Side-chain replacements in a minibinder against a cryptophyte ubiquitin fusion degradation protein

Target, ubiquitin fusion degradation protein from Cryptophyceae (possibly a single domain): MKRLEFTLKTYPLSFIGKSFLENGDKIVLPQSILNYLNQNDDLNPIIFEILNLDNNKKCHCGVYEFTSDDGCAYIPYWMFKNLEINEGSPLCFIQKCLEKGYFLKIQPQQKEFFQISNPKAILELNLRKYTSLTKKNTISIEYNNNIYWLNIVEVKPGNAINIIDTDLNLEICDI

Starting binder, 76 residues: MEEVEILYDSDGNEVTLQPIRRGPGEFSFFLLRPARDADGEEVNRLILVTPEELEDPVLRRAARRALDRVLREAAQ

Computed backbone of the complex, before any changes:
Amino acid sequence: MKRLEFTLKTYPLSFIGKSFLENGDKIVLPQSILNYLNQNDDLNPIIFEILNLDNNKKCHCGVYEFTSDDGCAYIPYWMFKNLEINEGSPLCFIQKCLEKGYFLKIQPQQKEFFQISNPKAILELNLRKYTSLTKKNTISIEYNNNIYWLNIVEVKPGNAINIIDTDLNLEICDI
Amino acid sequence: MEEVEILYDSDGNEVTLQPIRRGPGEFSFFLLRPARDADGEEVNRLILVTPEELEDPVLRRAARRALDRVLREAAQ
């Protein structure tokens, strides 16, 4: 059973009117990717590692839909920041099976986050927009029309985890 | 409906070649072939190429023949 790998030019989700996906990790890929994935028996859940081959920075993603033009992927802004790329940059996508996570330690970047009355509940709700989490990434969530940036300090097991339908032990650390 | 072609490269590996229309009279190709990922593990690599971007001469010739075919068909 061989995992699929491909390279696509990457563009902001706003280019296709899907900015509602910005605070999650679900991307838009071409239909052709799905056609070649259907030749592999192990497709559930669909998760890709996204790798910048120039600097070895990486993150992971789920897929919202397979509707982009061939050669193009549409990704959230936090991926541009973490991978250190500009629009139109090529990225390598590698199909992965991630283990289900059981532990997450995050560090908010903004003191305003700690003014939220129940920050753990807000995190758990907003992390439902993420399929996966990768150690050393910085991700975004939205609450009350504010964007909060969160460093992923530690995940267990390994360095990246599947968080679909998982019970995570969540730890929030100080700035 | 662009037809998928299964062929063998210069090393005897099975490869899939599929023409993809990019616009009027403009085609590229999906090439699916075995490869190793950044960690050295086996993958199937899918790339979008033109015939001129292929270094393997067997694949380049096959892609050029397929290009000529699809251009003729698109002209009709």
């Amino acid at each position: 059973m061989k995992r699929l790998e491909f390279t696509l030019k990457t563009y902001p989700l706003s280019f296709i009117g899907k900015s509602f996906l910005e605070n999650g990790d679900k991307i838009v890929l071409p239909q052709s990717i799905l056609n070649y994935l259907n030749q592999n028996d192990d497709l559930n859940p669909i998760i890709f590692e996204i790798l910048n081959l120039d600097n070895n920075k990486k993150c992971h993603c789920g897929v919202y839909e397979f509707t982009s033009d061939d050669g193009c992927a549409y990704i959230p802004y936090w991926m541009f920041k973490n991978l250190e790329i500009n629009e139109g940059s090529p990225l390598c996508f590698i199909q992965k099976c991630l283990e289900k996570g059981y532990f997450l330690k995050i560090q908010p970047q903004q003191k305003e986050f700690f003014q939220i009355s129940n920050p753990k509940a807000i995190l758990e709700l907003n992390l439902r927009k993420y399929t996966s989490l990768t150690k050393k990434n910085t991700i975004s969530i939205e609450y009350n029309n504010n964007i909060y940036w969160l460093n992923i300090v530690e995940v267990k097991p390994g360095n990246a985890i599947n968080i679909i339908d998982t019970d995570l032990n969540l730890e929030i650390c100080d700035i | 409906m662009e037809e998928v072609e299964i062929l063998y490269d210069s090393d005897g590996n099975e490869v899939t070649l599929q023409p993809i229309r990019r616009g009027p009279g403009e085609f590229s190709f999906f090439l699916l072939r075995p490869a190793r990922d950044a960690d050295g593990e086996e993958v199937n690599r899918l790339i979008l190429v033109t015939p001129e971007e292929l270094e393997d001469p067997v694949l380049r010739r096959a892609a050029r023949r397929a290009l000529d075919r699809v251009l003729r068909e698109a002209a009709q």

The site combined a target strand carrying R3 and E5, a helix carrying S32 and Y36, and the loop residues K2, D70 and K96. The binder's fourth strand paired with the target strand, while its second and third strands reached the helix and D70. All structures and binding changes described here came from computation, and none was measured.

Each design was built on the template, meaning the best design up to that point, and compared with it. Residues belong to the binder unless assigned to the target.

1. With E42Y and V43Q, both in the fourth strand, predicted affinity fell sharply. In the template, E42 had only grazed target K2 and R3, while V43 lay against target R3 and E5. The design could not be placed reliably on the target. A polar glutamine may have suited that packing poorly, but the tyrosine could also have been responsible.

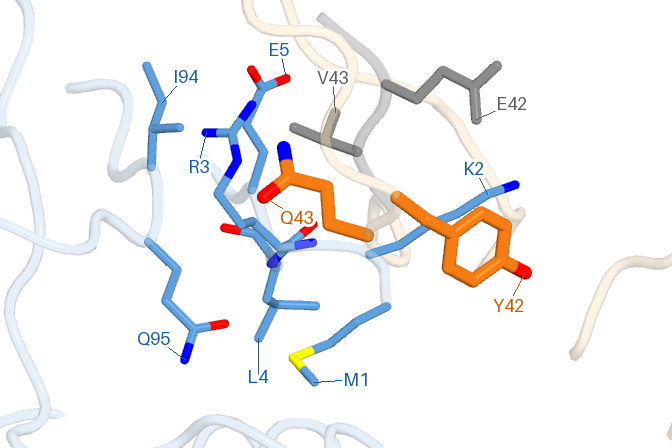
V43Q and E42Y laid onto the template's pose near target K2, R3 and E5, with old side chains gray, new ones orange and target residues blue. These views use one predicted model apiece and draw its polar contacts as dashes; only those that persist from model to model count as bonds in the text.

2. The second-strand replacement I20V was predicted to bind better. Isoleucine had rested against target D70, which the shorter valine hardly reached. Withdrawing a hydrocarbon group from a carboxylate may have left the charge better solvated. This design became the template.

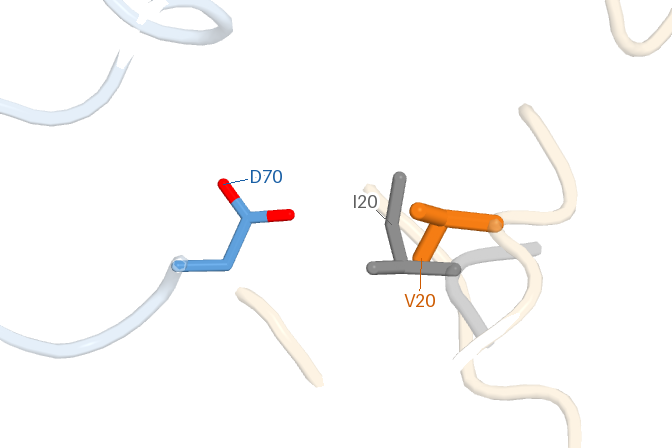
I20V beside target D70.

3. E42L, in the fourth strand, lowered predicted affinity. In this template the glutamate lay along target K2 and formed a salt bridge with it, whereas leucine merely brushed target R3. The lost charge pairing was the likely cost, and E42 stayed.

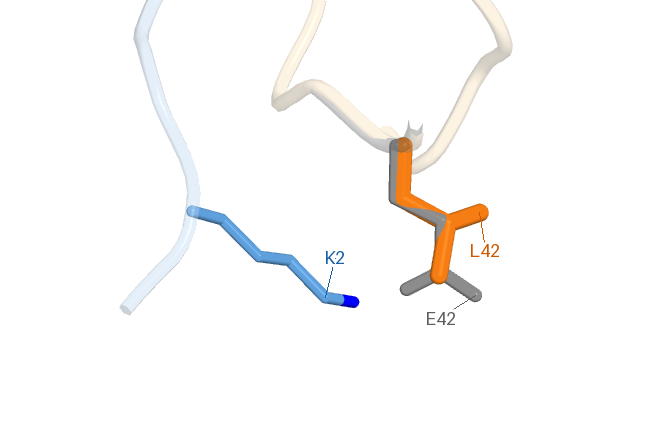
E42L beside target K2.

4. N44M, in the same strand, left predicted affinity essentially unchanged. Like asparagine, methionine packed against target K2 and kept the backbone hydrogen bonds to target R3 and E5. The side-chain amide therefore seemed dispensable, but the replacement was not adopted.

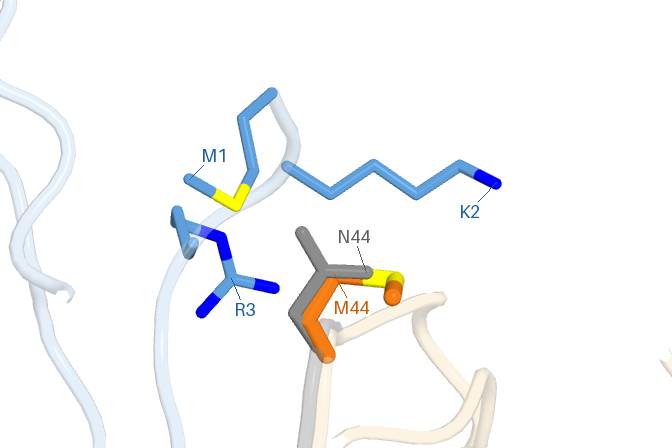
N44M with target M1, K2 and R3.

5. A design combining D37N in the third strand with E42N in the fourth was predicted to bind far worse. N37 hydrogen-bonded to target E5 in place of the aspartate's salt bridges to target R3 and K96, and N42 touched target K2 without pairing charges. E41 took over from D39 as a partner of target K96, and V43 came away from target R3. Removing acids from this basic patch probably hurt, though neither replacement was isolated.

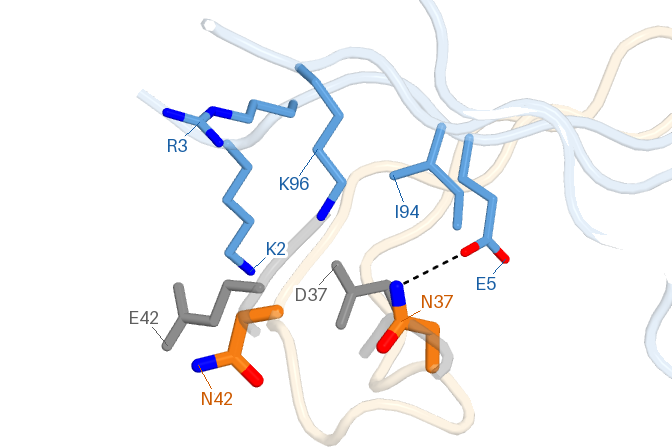
D37N and E42N among target K2, R3, E5 and K96.

6. Predicted affinity dropped steeply with the fourth-strand pair E41I and L46A. E41 had been in marginal contact with target R3, while L46 had bonded to target E5 through its backbone and packed against target Y36. No dependable pose emerged. Losing the leucine's hydrophobic bulk was a plausible cause, although E41I may have contributed.

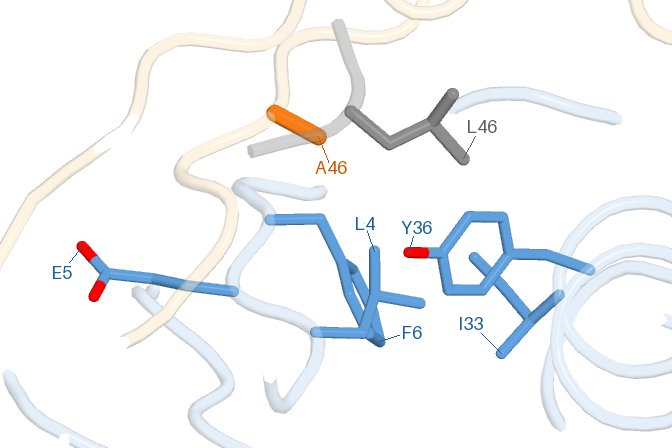
L46A near target E5, I33 and Y36.

7. Q18T in the second strand and R33Q in the third together raised predicted affinity. Threonine retained the glutamine's hydrogen bond to target Y36, and neither residue at position 33 made lasting contact with the target. The contacts did not explain the gain. Both replacements entered the template.

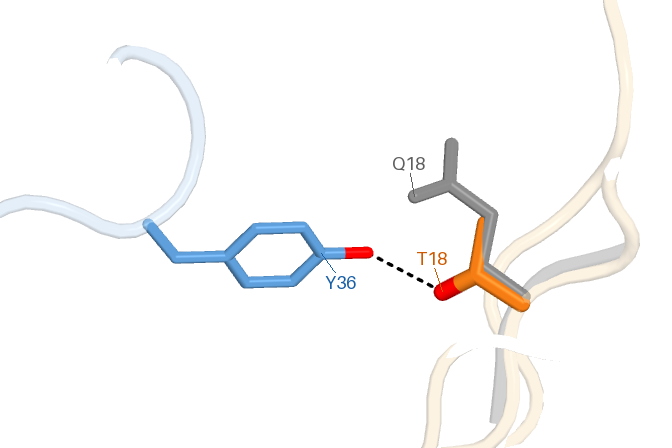
Q18T beside target Y36.

8. The loop replacement A38V was predicted to bind about as well as the template. Alanine had skimmed target E5 and L51, whereas valine settled against L51. D37 also gained contact with target I94, and D39 no longer sat near the like-charged target E49. These apparently favorable changes brought no clear benefit, so A38 remained.

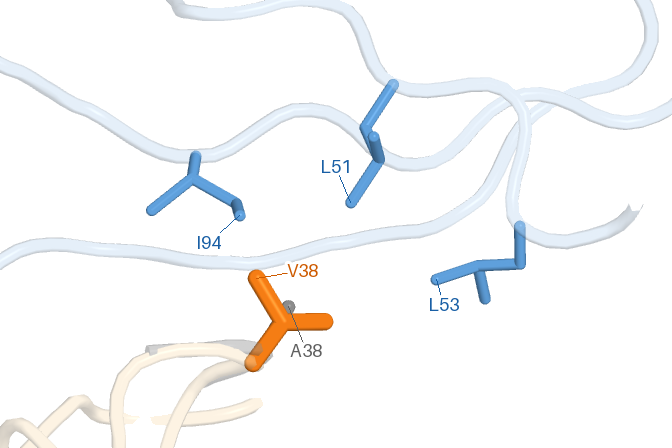
A38V with target L51, L53 and I94.

9. F30L in the third strand, paired with N44E in the fourth, was predicted to bind much worse. The phenylalanine ring had covered target S32, Y36 and D70, all of which leucine scarcely touched. E44 preserved the asparagine's contacts, but D37 and D39 lost their salt bridges to target K96. Reduced aromatic packing, the added charge or both could have accounted for the fall.

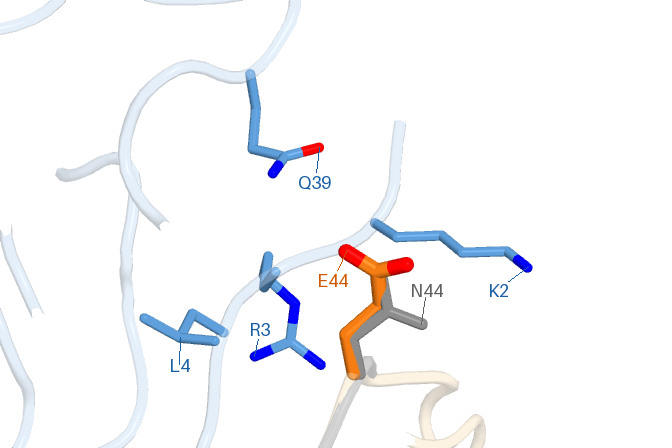
N44E near target K2, R3, L4 and Q39.

10. The third-strand replacement L32Y, with N44S in the fourth strand, produced a large fall in predicted affinity. Tyrosine kept the leucine's contact with target Y36 and also reached target L4. Serine maintained the backbone pairing but no longer packed against target K2, perhaps because it was too short. This design alone could not separate the effects.

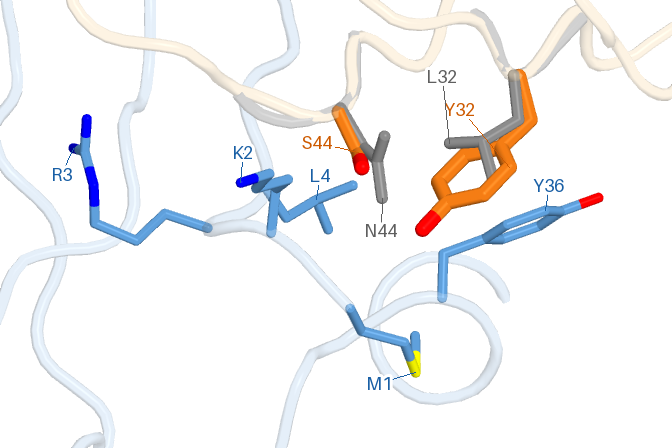
N44S and L32Y with target K2, R3, L4 and Y36.

11. With F30A in the third strand and E41D in the fourth, the binder was predicted to bind worse. Alanine kept contact with target Y36 but gave up target S32 and D70, and the shorter aspartate lost the salt bridge E41 made to target R3 in this template. T18 also lost its hydrogen bond to target Y36, while D37 gained contact with target I94. Either shortening could have been costly.

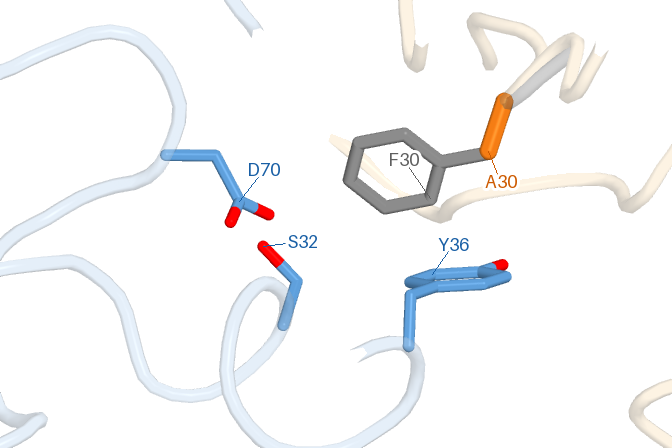
F30A facing target S32, Y36 and D70.

12. Predicted affinity fell a long way when the loop replacement A38E accompanied N44E. Unlike alanine, E38 packed against target L51 and formed a salt bridge with target K58, but it also approached the like-charged target E49. E44 again kept the asparagine's contacts. Repulsion at position 38 may have mattered, although this second large loss with N44E also cast suspicion on an acid at position 44.

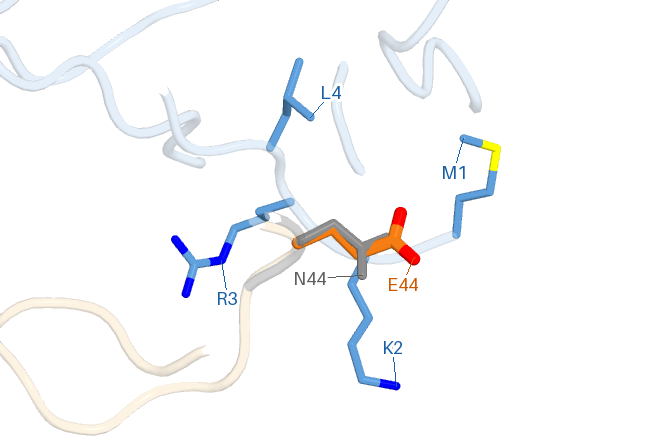
N44E with target M1, K2, R3 and L4.

13. R22M in the second strand and P34M in the third gave a design predicted to bind far worse. R22 had made only glancing contact with target D70, as had P34 with target K2, and the new design had no trustworthy pose. Such light contacts explained little. The proline may have shaped its strand, or the arginine's charge may have complemented target D70.

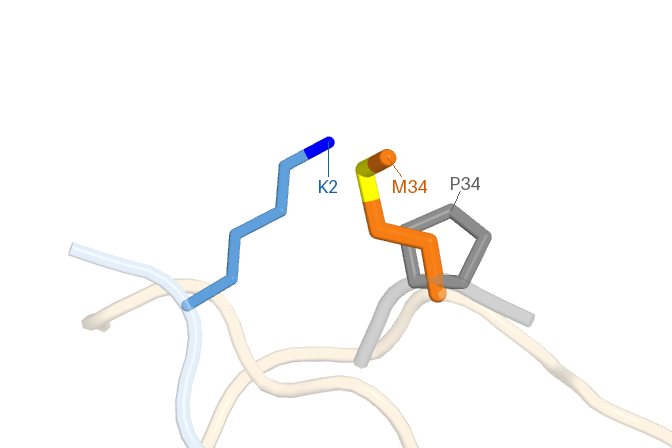
P34M near target K2.

14. L32Y in the third strand, this time with I47S in the fourth, was predicted to bind better. Tyrosine packed against target Y36 as leucine had, position 47 had no steady target contact before or after, and D39 was no longer close to target E49. Neither replacement could be credited alone, but the result suggested that N44S had been the liability in design 10. Both were carried into the template.

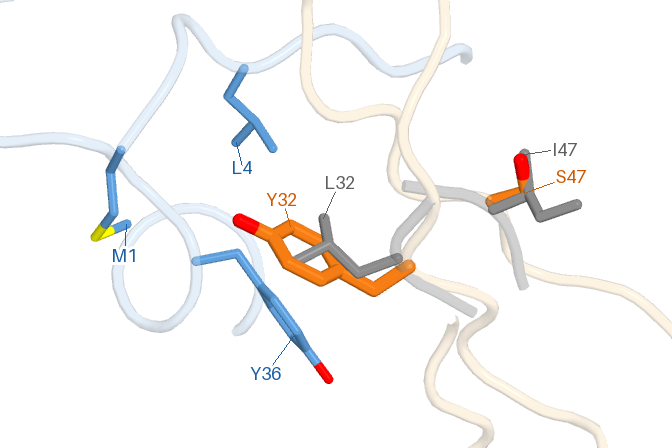
L32Y and I47S with target M1, L4 and Y36.

15. Combining D37N in the third strand with R45K in the fourth greatly reduced predicted affinity. N37 again traded the salt bridges to target R3 and K96 for a hydrogen bond to target E5, and V43 lost contact with target R3. Lysine kept the positive charge but not the arginine's salt bridge to target E5, perhaps lacking the guanidinium group's reach. The template was kept.

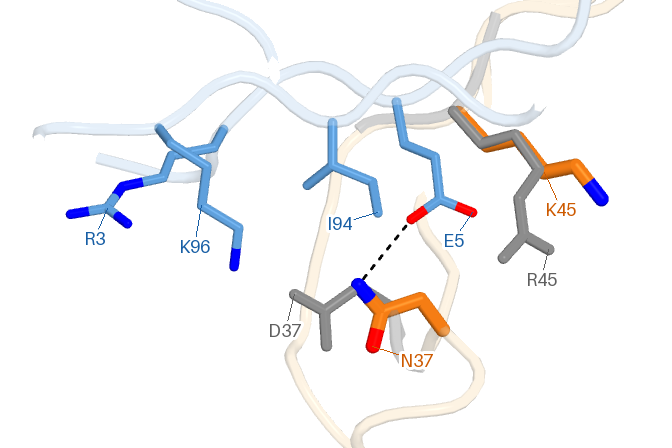
D37N and R45K among target R3, E5, I94 and K96.

16. T18I in the second strand and D37S in the third were together predicted to bind much worse. Isoleucine packed against target Y36, which threonine only grazed in this template. Serine lost the salt bridges to target R3 and K96 and barely reached target E5 and I94. V43 again left target R3, and D39 moved near target E49. The recurring losses pointed to the missing D37 charge, though it was never removed alone.

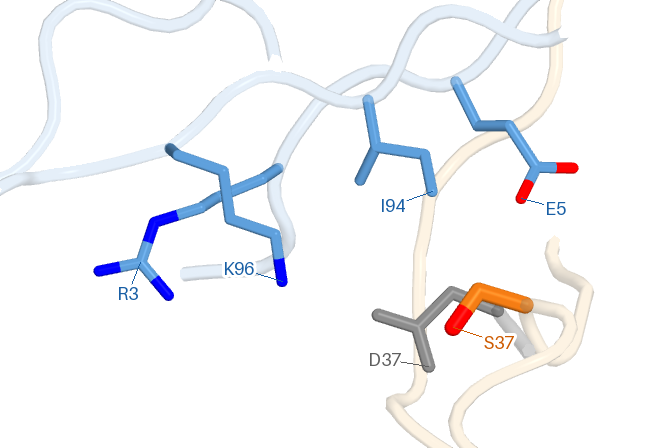
D37S with target R3, E5, I94 and K96.

The best overall was design 14, which carried Q18T, I20V, L32Y, R33Q and I47S. It was predicted to bind far better than the starting binder, and its interface was modelled with confidence.

Final binder: MEEVEILYDSDGNEVTLTPVRRGPGEFSFFLYQPARDADGEEVNRLSLVTPEELEDPVLRRAARRALDRVLREAAQ

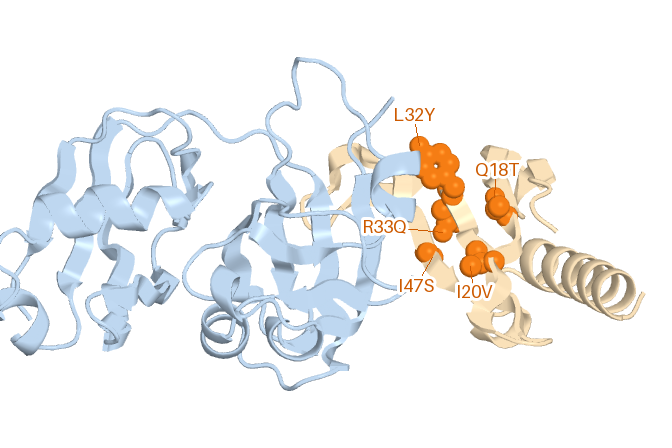
The final complex, with the target pale blue, the binder pale orange and side chains that differ from the start shown as orange spheres.

The predictions favored a binder that paired its backbone with target R3 and E5 through positions 44 and 46 and surrounded that pairing with complementary charges: D37 for target R3 and K96, E42 for target K2, and R45 for target E5. V43 packed alongside, and position 44 accepted asparagine or methionine against target K2. Around target Y36, the preferred side chains were large: phenylalanine at 30, tyrosine or leucine at 32, and leucine at 46. Near target D70, valine was favored over isoleucine at 20, while in the final model R22 hydrogen-bonded to that target residue's backbone and L48 packed against it.

The predictions argued against neutralizing D37 or E42, shrinking F30 or L46, and placing glutamate or serine at 44. Designs that altered V43, R45, or R22 and P34 also fared poorly. Apart from E42L, these cautions rested on paired replacements, so the responsibility of each position remained an inference.